# Design review: a nanobody against a Bacteroides RelE/ParE family toxin

The target is a RelE/ParE family toxin from a type II toxin-antitoxin system in Bacteroides, possibly a single domain of the protein.

Target sequence: MEIVWLASAIEDFVSLLEKVDSLFGKAVATKVKYKISSHINLLASFPCMGMRDFYFSDDKYDVRYLINTPNVIYYAISRNEILIISILDTRQSPEMIRHTIAEILKQSR

Starting nanobody, 119 residues: EVQLVESGGGLVQAGGSLRLSCAASGFTSSPYEDGWYRQAPGKQRVVVASISSSGTTMYANSVKGRFTISRDNAKNTVYLQMNSLKPEDTAVYYCARDIYSGRGFRESWGQGTQVTVSS

This is the structural model for those sequences.
């Protein structure tokens, strides 16, 4: 299946890597970059490997997430595509995470 | 697709200087970051320096104060100025461009240029 990153996910990834670089240095940021990218790339072969998100999934949309500590990677499965929605810090409140994902999904319609 | 070609490597005495060049061909409209990496024999490839499309630079601790990364946008070329070279700087040096787009994270790599620092 094809993996397509939404603009929100691209922005999240770049911002995350800049933060890691600032706090821990470029070598650590590089490891995080490959760790996240490799995890997401598995979805091409295993689209359903993530946990289903029951707040956002229905009979039309299969929304899931991967745990890549300390981050969560939200994605949706369509017929021919896997949409990478957002990469969020798991230390945010569940309510903030839901609000963020809801806003992104509205805009991608 | 961007292609990267390194040049400027060679043999230099300890304390000397070299300037590496990485000429990029092709256009990159997405966010990107250029970097220099090095690989000594039998070791893993490690980052030396990077420069973002906005000009933000980063350096590995082992080269801070001795190496400077820069970019000439008119020539689409990234440079690594290496001063006060030490034998431990001996490695194959690679340039790479990391591209962040709707197709995800993607790398373009040069073929590498040898730097040898004699004692």
């Amino acid at each position: 299946m094809e993996i397509v990153w939404l603009a929100s996910a691209i922005e999240d990834f770049v911002s995350l890597l800049e933060k890691v670089d600032s706090l821990f240095g470029k070598a650590v940021a590089t490891k995080v970059k490959y760790k996240i990218s490799s995890h997401i790339n598995l979805l091409a072969s295993f689209p359903c490997m993530g946990m289903r998100d029951f707040y956002f999934s229905d009979d039309k949309y299969d929304v899931r997430y991967l745990i890549n500590t300390p981050n969560v990677i939200y994605y949706a499965i369509s017929r021919n595509e896997i949409l990478i929605i957002s990469i969020l810090d798991t230390r945010q409140s569940p309510e903030m995470i839901r609000h963020t994902i809801a806003e992104i999904l509205k805009q991608s319609r | 697709e961007v292609q990267l070609v390194e040049s400027g490597g060679g043999l230099v005495q300890a304390g000397g200087s070299l300037r590496l060049s990485c000429a990029a061909s092709g256009f990159t409209s997405s966010p990107y970051e250029d970097g220099w990496y090095r690989q000594a024999p039998g070791k893993q490839r490690v980052v030396v320096a990077s420069i973002s499309s906005s000009g933000t630079t980063m350096y590995a601790n082992s080269v801070k104060g001795r190496f400077t990364i820069s970019r000439d946008n008119a020539k689409n070329t990234v440079y690594l100025q290496m001063n006060s070279l030490k034998p431990e700087d001996t490695a194959v040096y690679y340039c790479a461009r990391d591209i962040y787009s709707g197709r995800g994270f993607r790398e373009s790599w040069g073929q590498g240029t040898q730097v040898t620092v004699s004692s």

The site is largely helical. It offers hydrophobic Phe13, Val14 and Leu17, acidic Asp21, basic Lys26 and Lys33, and aromatic Tyr34, along with a strand carrying Trp5. Both chains are numbered sequentially, with no antibody numbering scheme.

All structures and binding outcomes here are predictions, with no affinity measurements behind them. Each round mutates the parent, meaning the best design so far, and is judged against it.

## Round 1: D98K and G102S

In the binder's CDR3, Asp98 forms a salt bridge with target Lys33, and Gly102 makes a backbone-to-backbone hydrogen bond with target Trp5. Once D98K and G102S are made, the predicted interaction is undermined. No reliable pose emerges. A lysine facing Lys33 is plausibly repelled, though this round cannot separate the two mutations.

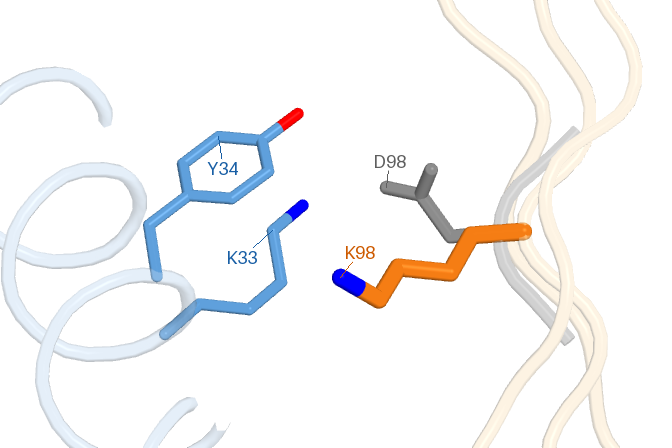
D98K overlaid on the parent's pose near Lys33 and Tyr34, with the old side chain gray, the new one orange and target residues blue. Each close-up shows one of several predicted models, with close polar atoms joined by dashes; the description keeps to bonds found in a majority of the models.

## Round 2: D98E

This mutation lengthens the binder's partner for target Lys33 by one methylene while keeping its charge. Predicted binding with D98E worsens sharply. The binder cannot be placed with confidence, but the result suggests that negative charge is not enough and that aspartate's shorter reach matters.

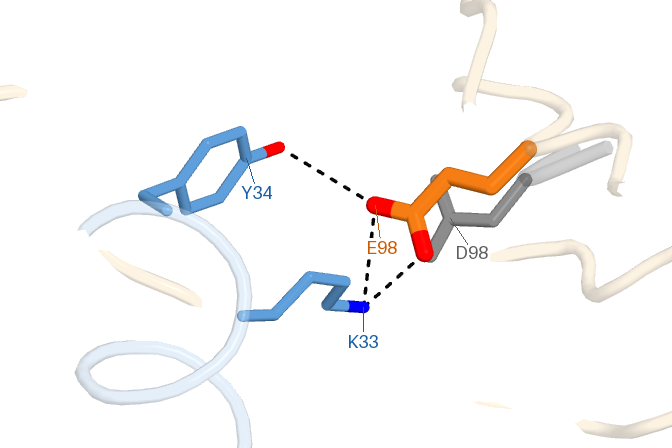
D98E beside target Lys33 and Tyr34.

## Round 3: M58D and F105Q

Met58 in CDR2 rests against target Asp21, while Phe105 in CDR3 lies against target Lys33 and Tyr34. Grafting M58D and F105Q onto the parent greatly loosens its modelled grip, and the pose becomes uncertain. Either an acid next to Asp21 or the loss of aromatic packing could be responsible.

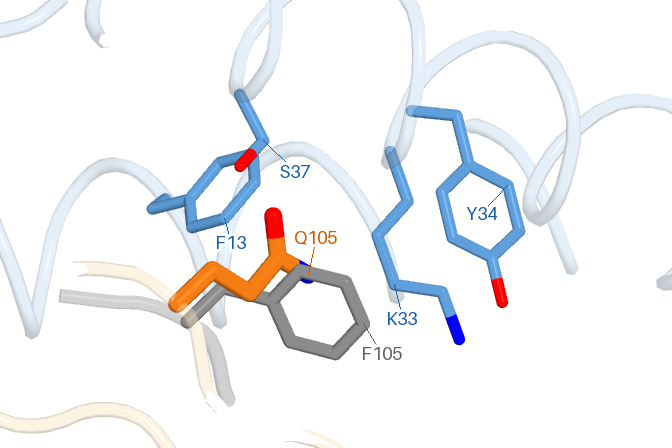
F105Q overlaid on the parent's pose, with target Phe13, Lys33, Tyr34 and Ser37.

## Round 4: G102S and E107Q

Binder Gly102 pairs with the backbone of target Trp5, and Glu107 in CDR3 both touches and hydrogen-bonds to target Tyr34. The binder with G102S and E107Q is predicted to be a comparable hit to the parent, which stays in place.

Both positions keep their contacts. Target Lys33 gains a salt bridge from binder Glu33 and trades packing with binder Tyr100 for a hydrogen bond, with no evident net benefit.

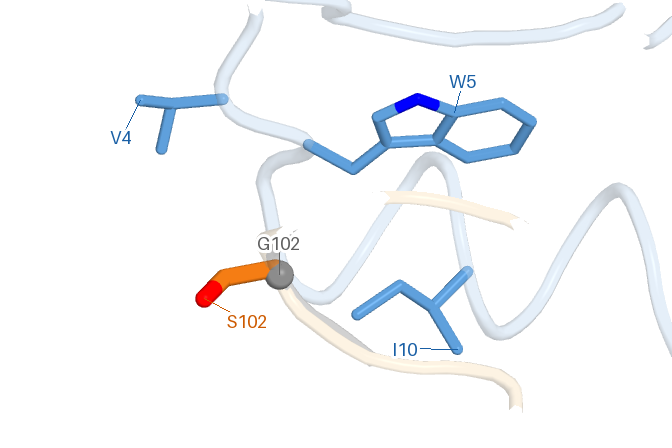
G102S beside target Val4, Trp5 and Ile10.

## Round 5: E33W and M58Y

Glu33 in CDR1 forms a salt bridge with target Lys26, and binder Met58 contacts target Asp21. The binder bearing E33W and M58Y is expected to engage the target far less tightly than the parent. There is no dependable pose to inspect. Losing the charge pair, adding two bulky rings, or both may be the cause.

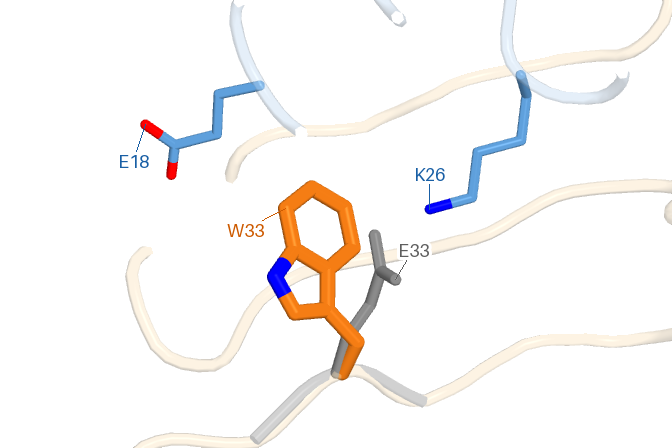
E33W overlaid on the parent's pose, with target Glu18 and Lys26.

## Round 6: F105Q

Binder Phe105, whose ring meets target Lys33 and Tyr34, now changes alone. Versus the parent, the F105Q variant is predicted to be much the weaker binder. Its placement is unresolved, but a flexible amide probably cannot replace a broad nonpolar face. This mutation would suffice to explain round 3, leaving the effect of M58D unknown.

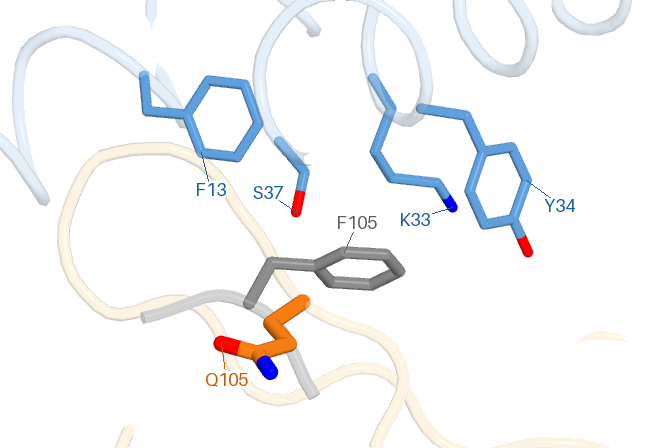
The single mutation F105Q overlaid on the parent's pose, near target Phe13, Lys33, Tyr34 and Ser37.

## Round 7: M58G

Glycine removes the CDR2 side chain that leans on target Asp21. Once M58G is made, the computed interaction is strengthened, and this variant becomes the parent.

Gly58 only grazes target Asp21 and Lys26, but contacts form elsewhere. Binder Ser50 hydrogen-bonds to Lys26, framework Tyr37 hydrogen-bonds to target Lys33, and framework Val47 reaches target Thr30. Binder Tyr100 stops packing against Lys33. Removing bulk may let this face of the nanobody settle closer to the target.

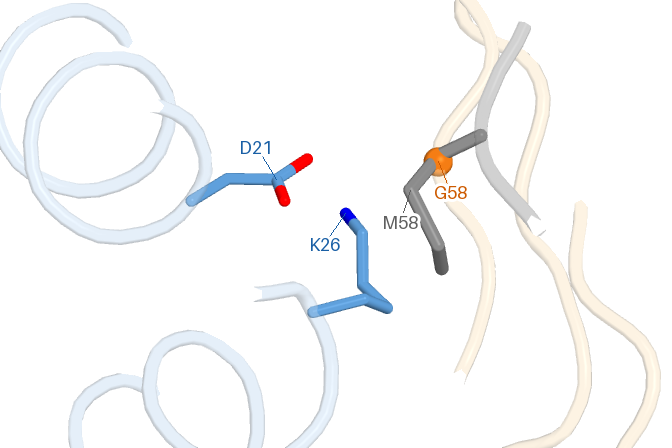
M58G beside target Asp21 and Lys26.

## Round 8: E107Q

In the new parent, Glu107 has a salt bridge with target Lys33 as well as its packing and hydrogen bond with Tyr34. Predicted binding with E107Q improves, and the mutation is carried forward.

Gln107 keeps the Tyr34 contacts and gives up the salt bridge. Lys33 also loses its bond to binder Tyr37, but now pairs with binder Glu33 and hydrogen-bonds to binder Tyr100. A neutral amide may free the lysine for these partners. Round 4 shows similar contacts without a gain, so the benefit may depend on other residues, such as Gly58.

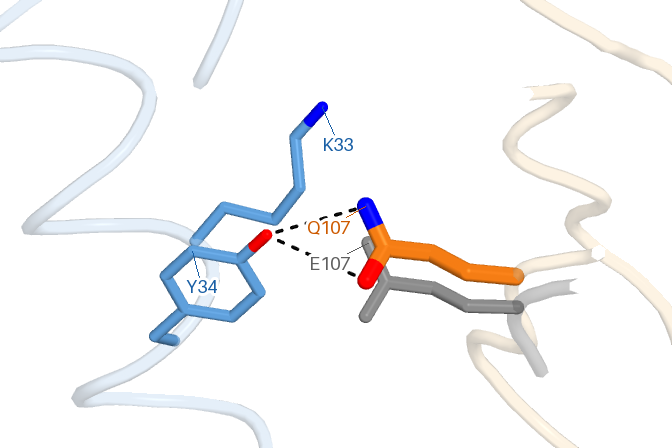
E107Q beside target Lys33 and Tyr34.

## Round 9: S50Q and G102S

Ser50 in CDR2 touches and hydrogen-bonds to target Lys26, while binder Gly102 holds the backbone of target Trp5. Grafting S50Q and G102S onto the parent improves its predicted grip. Both join M58G and E107Q in the parent.

The new residues make the same contacts as the old, so those do not explain the gain. Glutamine might reach Lys26 more comfortably, or serine might steady the loop, but neither can be credited alone.

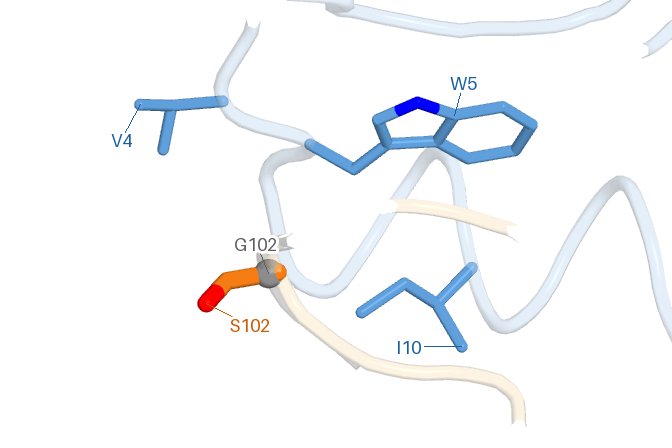
G102S with target Val4, Trp5 and Ile10.

## Round 10: Y100I

Tyr100 in CDR3 covers target Phe13 and Val14 and hydrogen-bonds to Lys33. The binder with Y100I is a far weaker predicted hit than the parent.

Ile100 contacts target Ile10 and Phe13 but loses Val14 and the hydrogen bond, and binder Phe105 also loses contact with Phe13. Tyrosine seems to suit this spot because its ring covers a hydrophobic patch while it also gives the lysine a polar partner.

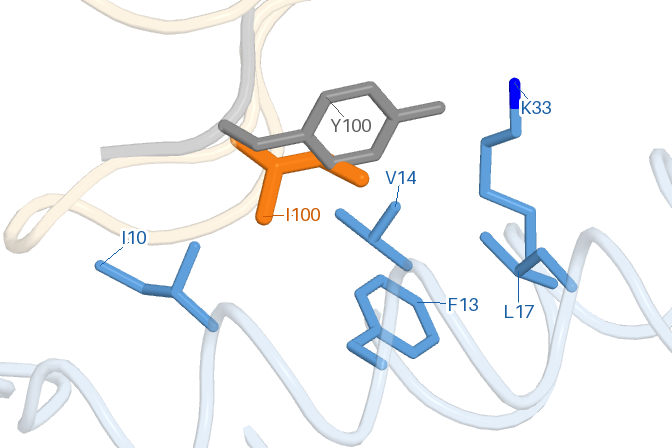
Y100I among target Ile10, Phe13, Val14, Leu17 and Lys33.

## Round 11: G58N

Asparagine adds a small polar side chain where binder Gly58 scarcely reaches target Asp21 and Lys26. The binder bearing G58N is modelled to engage the target much less tightly than the parent. Asn58 lies against Lys26, but binder Val47 loses target Thr30. This fits the idea that a side chain here props the surfaces apart.

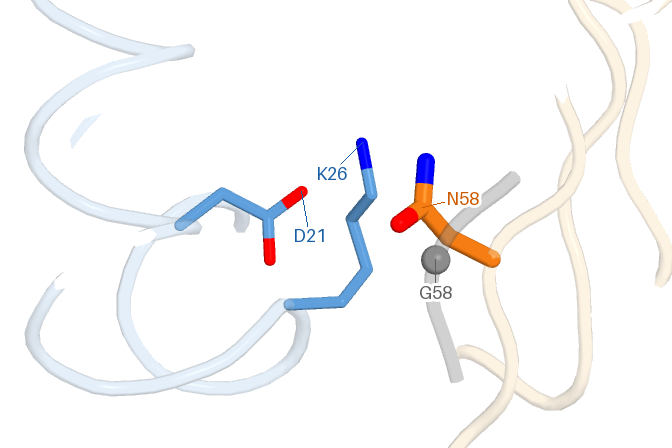
G58N beside target Asp21 and Lys26.

## Round 12: Q50M

Binder Gln50 lies along target Lys26 and hydrogen-bonds to it. Versus the parent, the Q50M variant is expected to be by far the weaker binder. It has no trustworthy pose. Methionine is similar in length but lacks the amide, which suggests that Lys26 needs a good hydrogen-bond acceptor here.

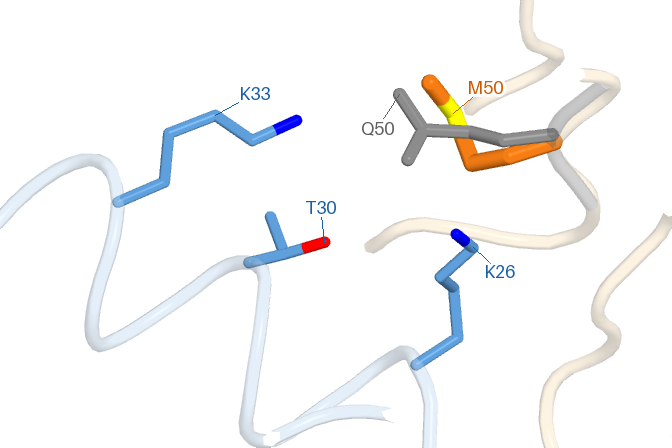
Q50M near target Lys26, Thr30 and Lys33.

## Round 13: G58R

Arginine puts a long cationic side chain in place of binder Gly58, which sits at the edge of contact with target Asp21 and Lys26. Once G58R is made, the predicted interaction is severely undermined.

Arg58 touches both residues, forms a salt bridge with Asp21 and hydrogen-bonds to its backbone. However, binder Glu33 loses its salt bridge with Lys26. The added bulk and charge probably disturb more than the new contacts repay.

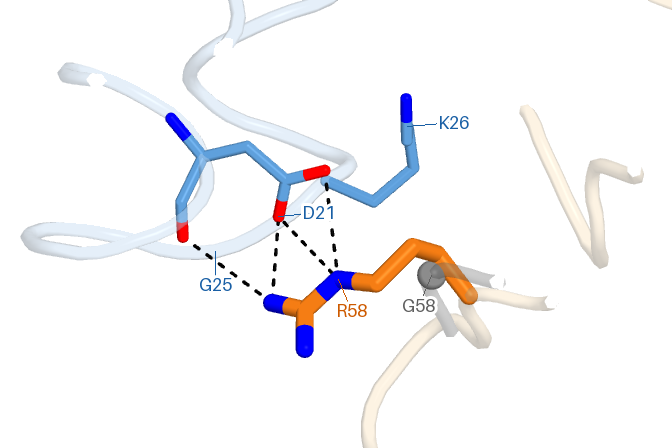
G58R beside target Asp21, Gly25 and Lys26.

## Round 14: Q107L

Binder Gln107 meets target Tyr34 through both packing and a hydrogen bond. Computed binding with Q107L worsens greatly, and no clear binding mode remains. Leucine's side chain cannot hydrogen-bond, so nonpolar contact alone appears insufficient here.

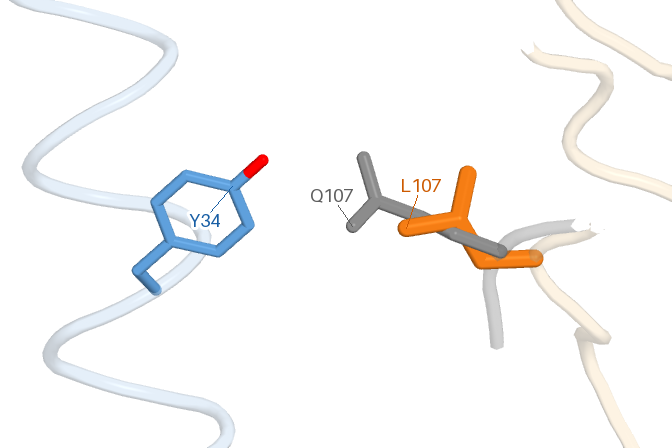
Q107L overlaid on the parent's pose beside target Tyr34.

## Round 15: Y59P and D98Q

Tyr59 in CDR2 only brushes target Lys26, whereas binder Asp98 is charge-paired with target Lys33. Grafting Y59P and D98Q onto the parent is predicted to loosen its grip drastically. The pose is too uncertain to interpret. Glutamine removes the charge and proline may distort the backbone, but their effects cannot be told apart.

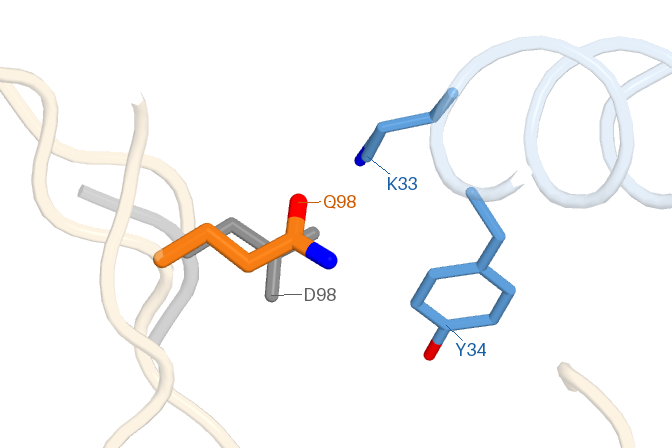
D98Q overlaid on the parent's pose near target Lys33 and Tyr34.

## Round 16: Q107E

This mutation restores the starting glutamate where binder Gln107 touches and hydrogen-bonds to target Tyr34. The binder with Q107E is predicted to be a much weaker hit than the parent. Glu107 keeps both interactions, so the contacts do not account for the drop. The result does agree with round 8 in favoring the neutral amide.

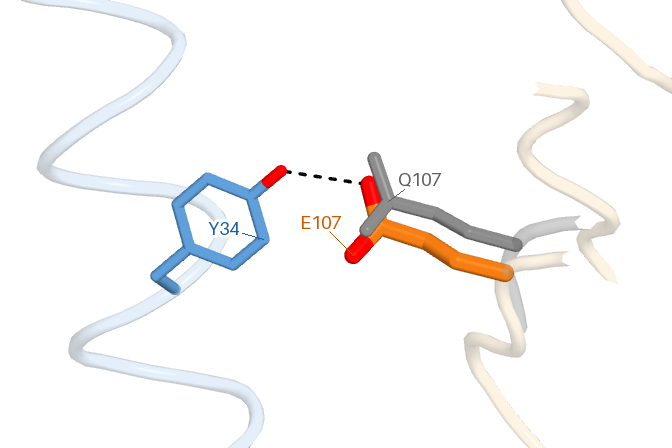
Q107E beside target Tyr34.

## Round 17: Y100W and S102G

Binder Tyr100 spans target Phe13, Val14 and Lys33, and binder Ser102 bonds to the backbone of target Trp5. The binder bearing Y100W and S102G is expected to engage the target far less tightly than the parent, and no convincing pose is found. Earlier parents accommodate glycine at 102, making the larger indole the likelier cause, although it is not tested alone.

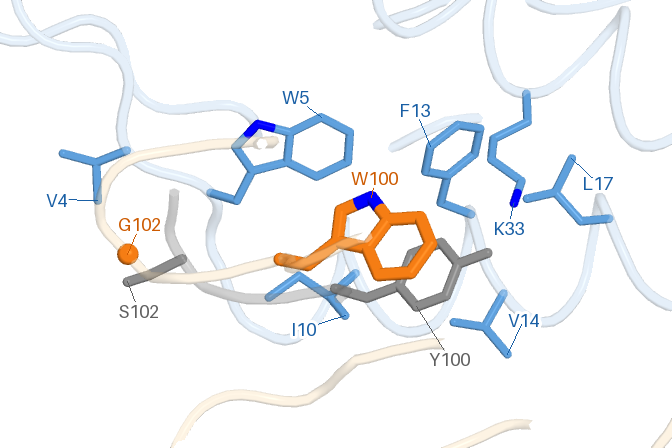
Y100W and S102G with target residues including Trp5, Phe13, Val14 and Lys33.

## Round 18: Q50Y and Q107Y

Binder Gln50 and Gln107 pack against and hydrogen-bond to target Lys26 and Tyr34, respectively. Versus the parent, the variant with Q50Y and Q107Y is predicted to be the weaker binder.

Tyr50 touches target Asp21 and Lys26 but moves its hydrogen bond to Asp21, while Tyr107 leaves Tyr34 to bond with target Lys33. Binder Pro31 reaches target Ile10, and binder Ser52 and Ser53 reach target Glu18. In exchange, binder Glu33 loses Lys33, and binder Val47 loses target Lys26 and Ala27. The rings seem to shift the interface toward less useful contacts.

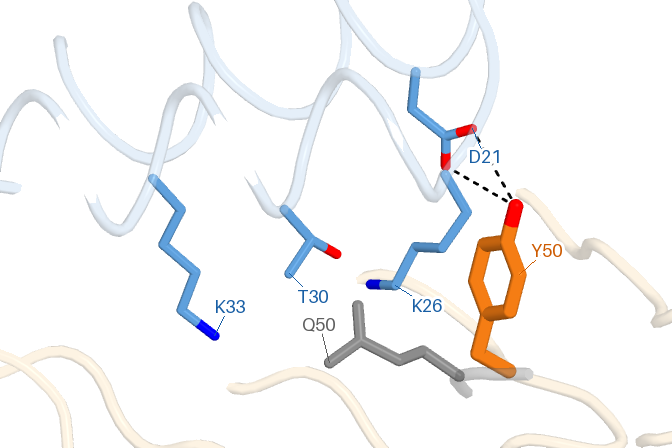
Q50Y near target Asp21, Lys26, Thr30 and Lys33.

## The design with S50Q, M58G, G102S and E107Q

The best design overall is the round 9 variant. It is predicted to bind far better than the start, and its modelled interface is moderately confident.

Final sequence: EVQLVESGGGLVQAGGSLRLSCAASGFTSSPYEDGWYRQAPGKQRVVVAQISSSGTTGYANSVKGRFTISRDNAKNTVYLQMNSLKPEDTAVYYCARDIYSSRGFRQSWGQGTQVTVSS

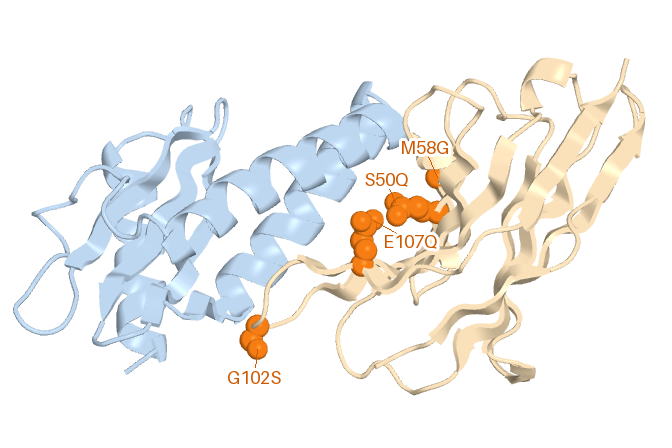
The final complex, with the target pale blue, the binder pale orange and side chains that differ from the start as orange spheres.

## What this target wants from a binder

The predictions favor well-placed partners for the target's two lysines. Binder Glu33 pairs with both Lys26 and Lys33, a short acid at 98 pairs with Lys33, and polar Gln50 hydrogen-bonds to Lys26.

They also favor aromatic packing from CDR3, with Tyr100 over target Phe13 and Val14, and Phe105 against target Phe13, Lys33, Tyr34 and Ser37. A neutral amide at binder position 107 suits Tyr34, and position 102 holds target Trp5 through its backbone as either serine or glycine. At 58, glycine fares best of the residues tried, apparently letting framework Val47 sit against target Lys26, Ala27 and Thr30.

The predictions disfavor added bulk at 58, even when it brings a salt bridge, along with a longer acid at 98, methionine at 50, isoleucine at 100, glutamine at 105, and glutamate or leucine at 107. Large aromatics at 33, 50 and 107, tryptophan at 100, proline at 59 and removal of the acid at 98 also warrant caution, though each appears only alongside another mutation.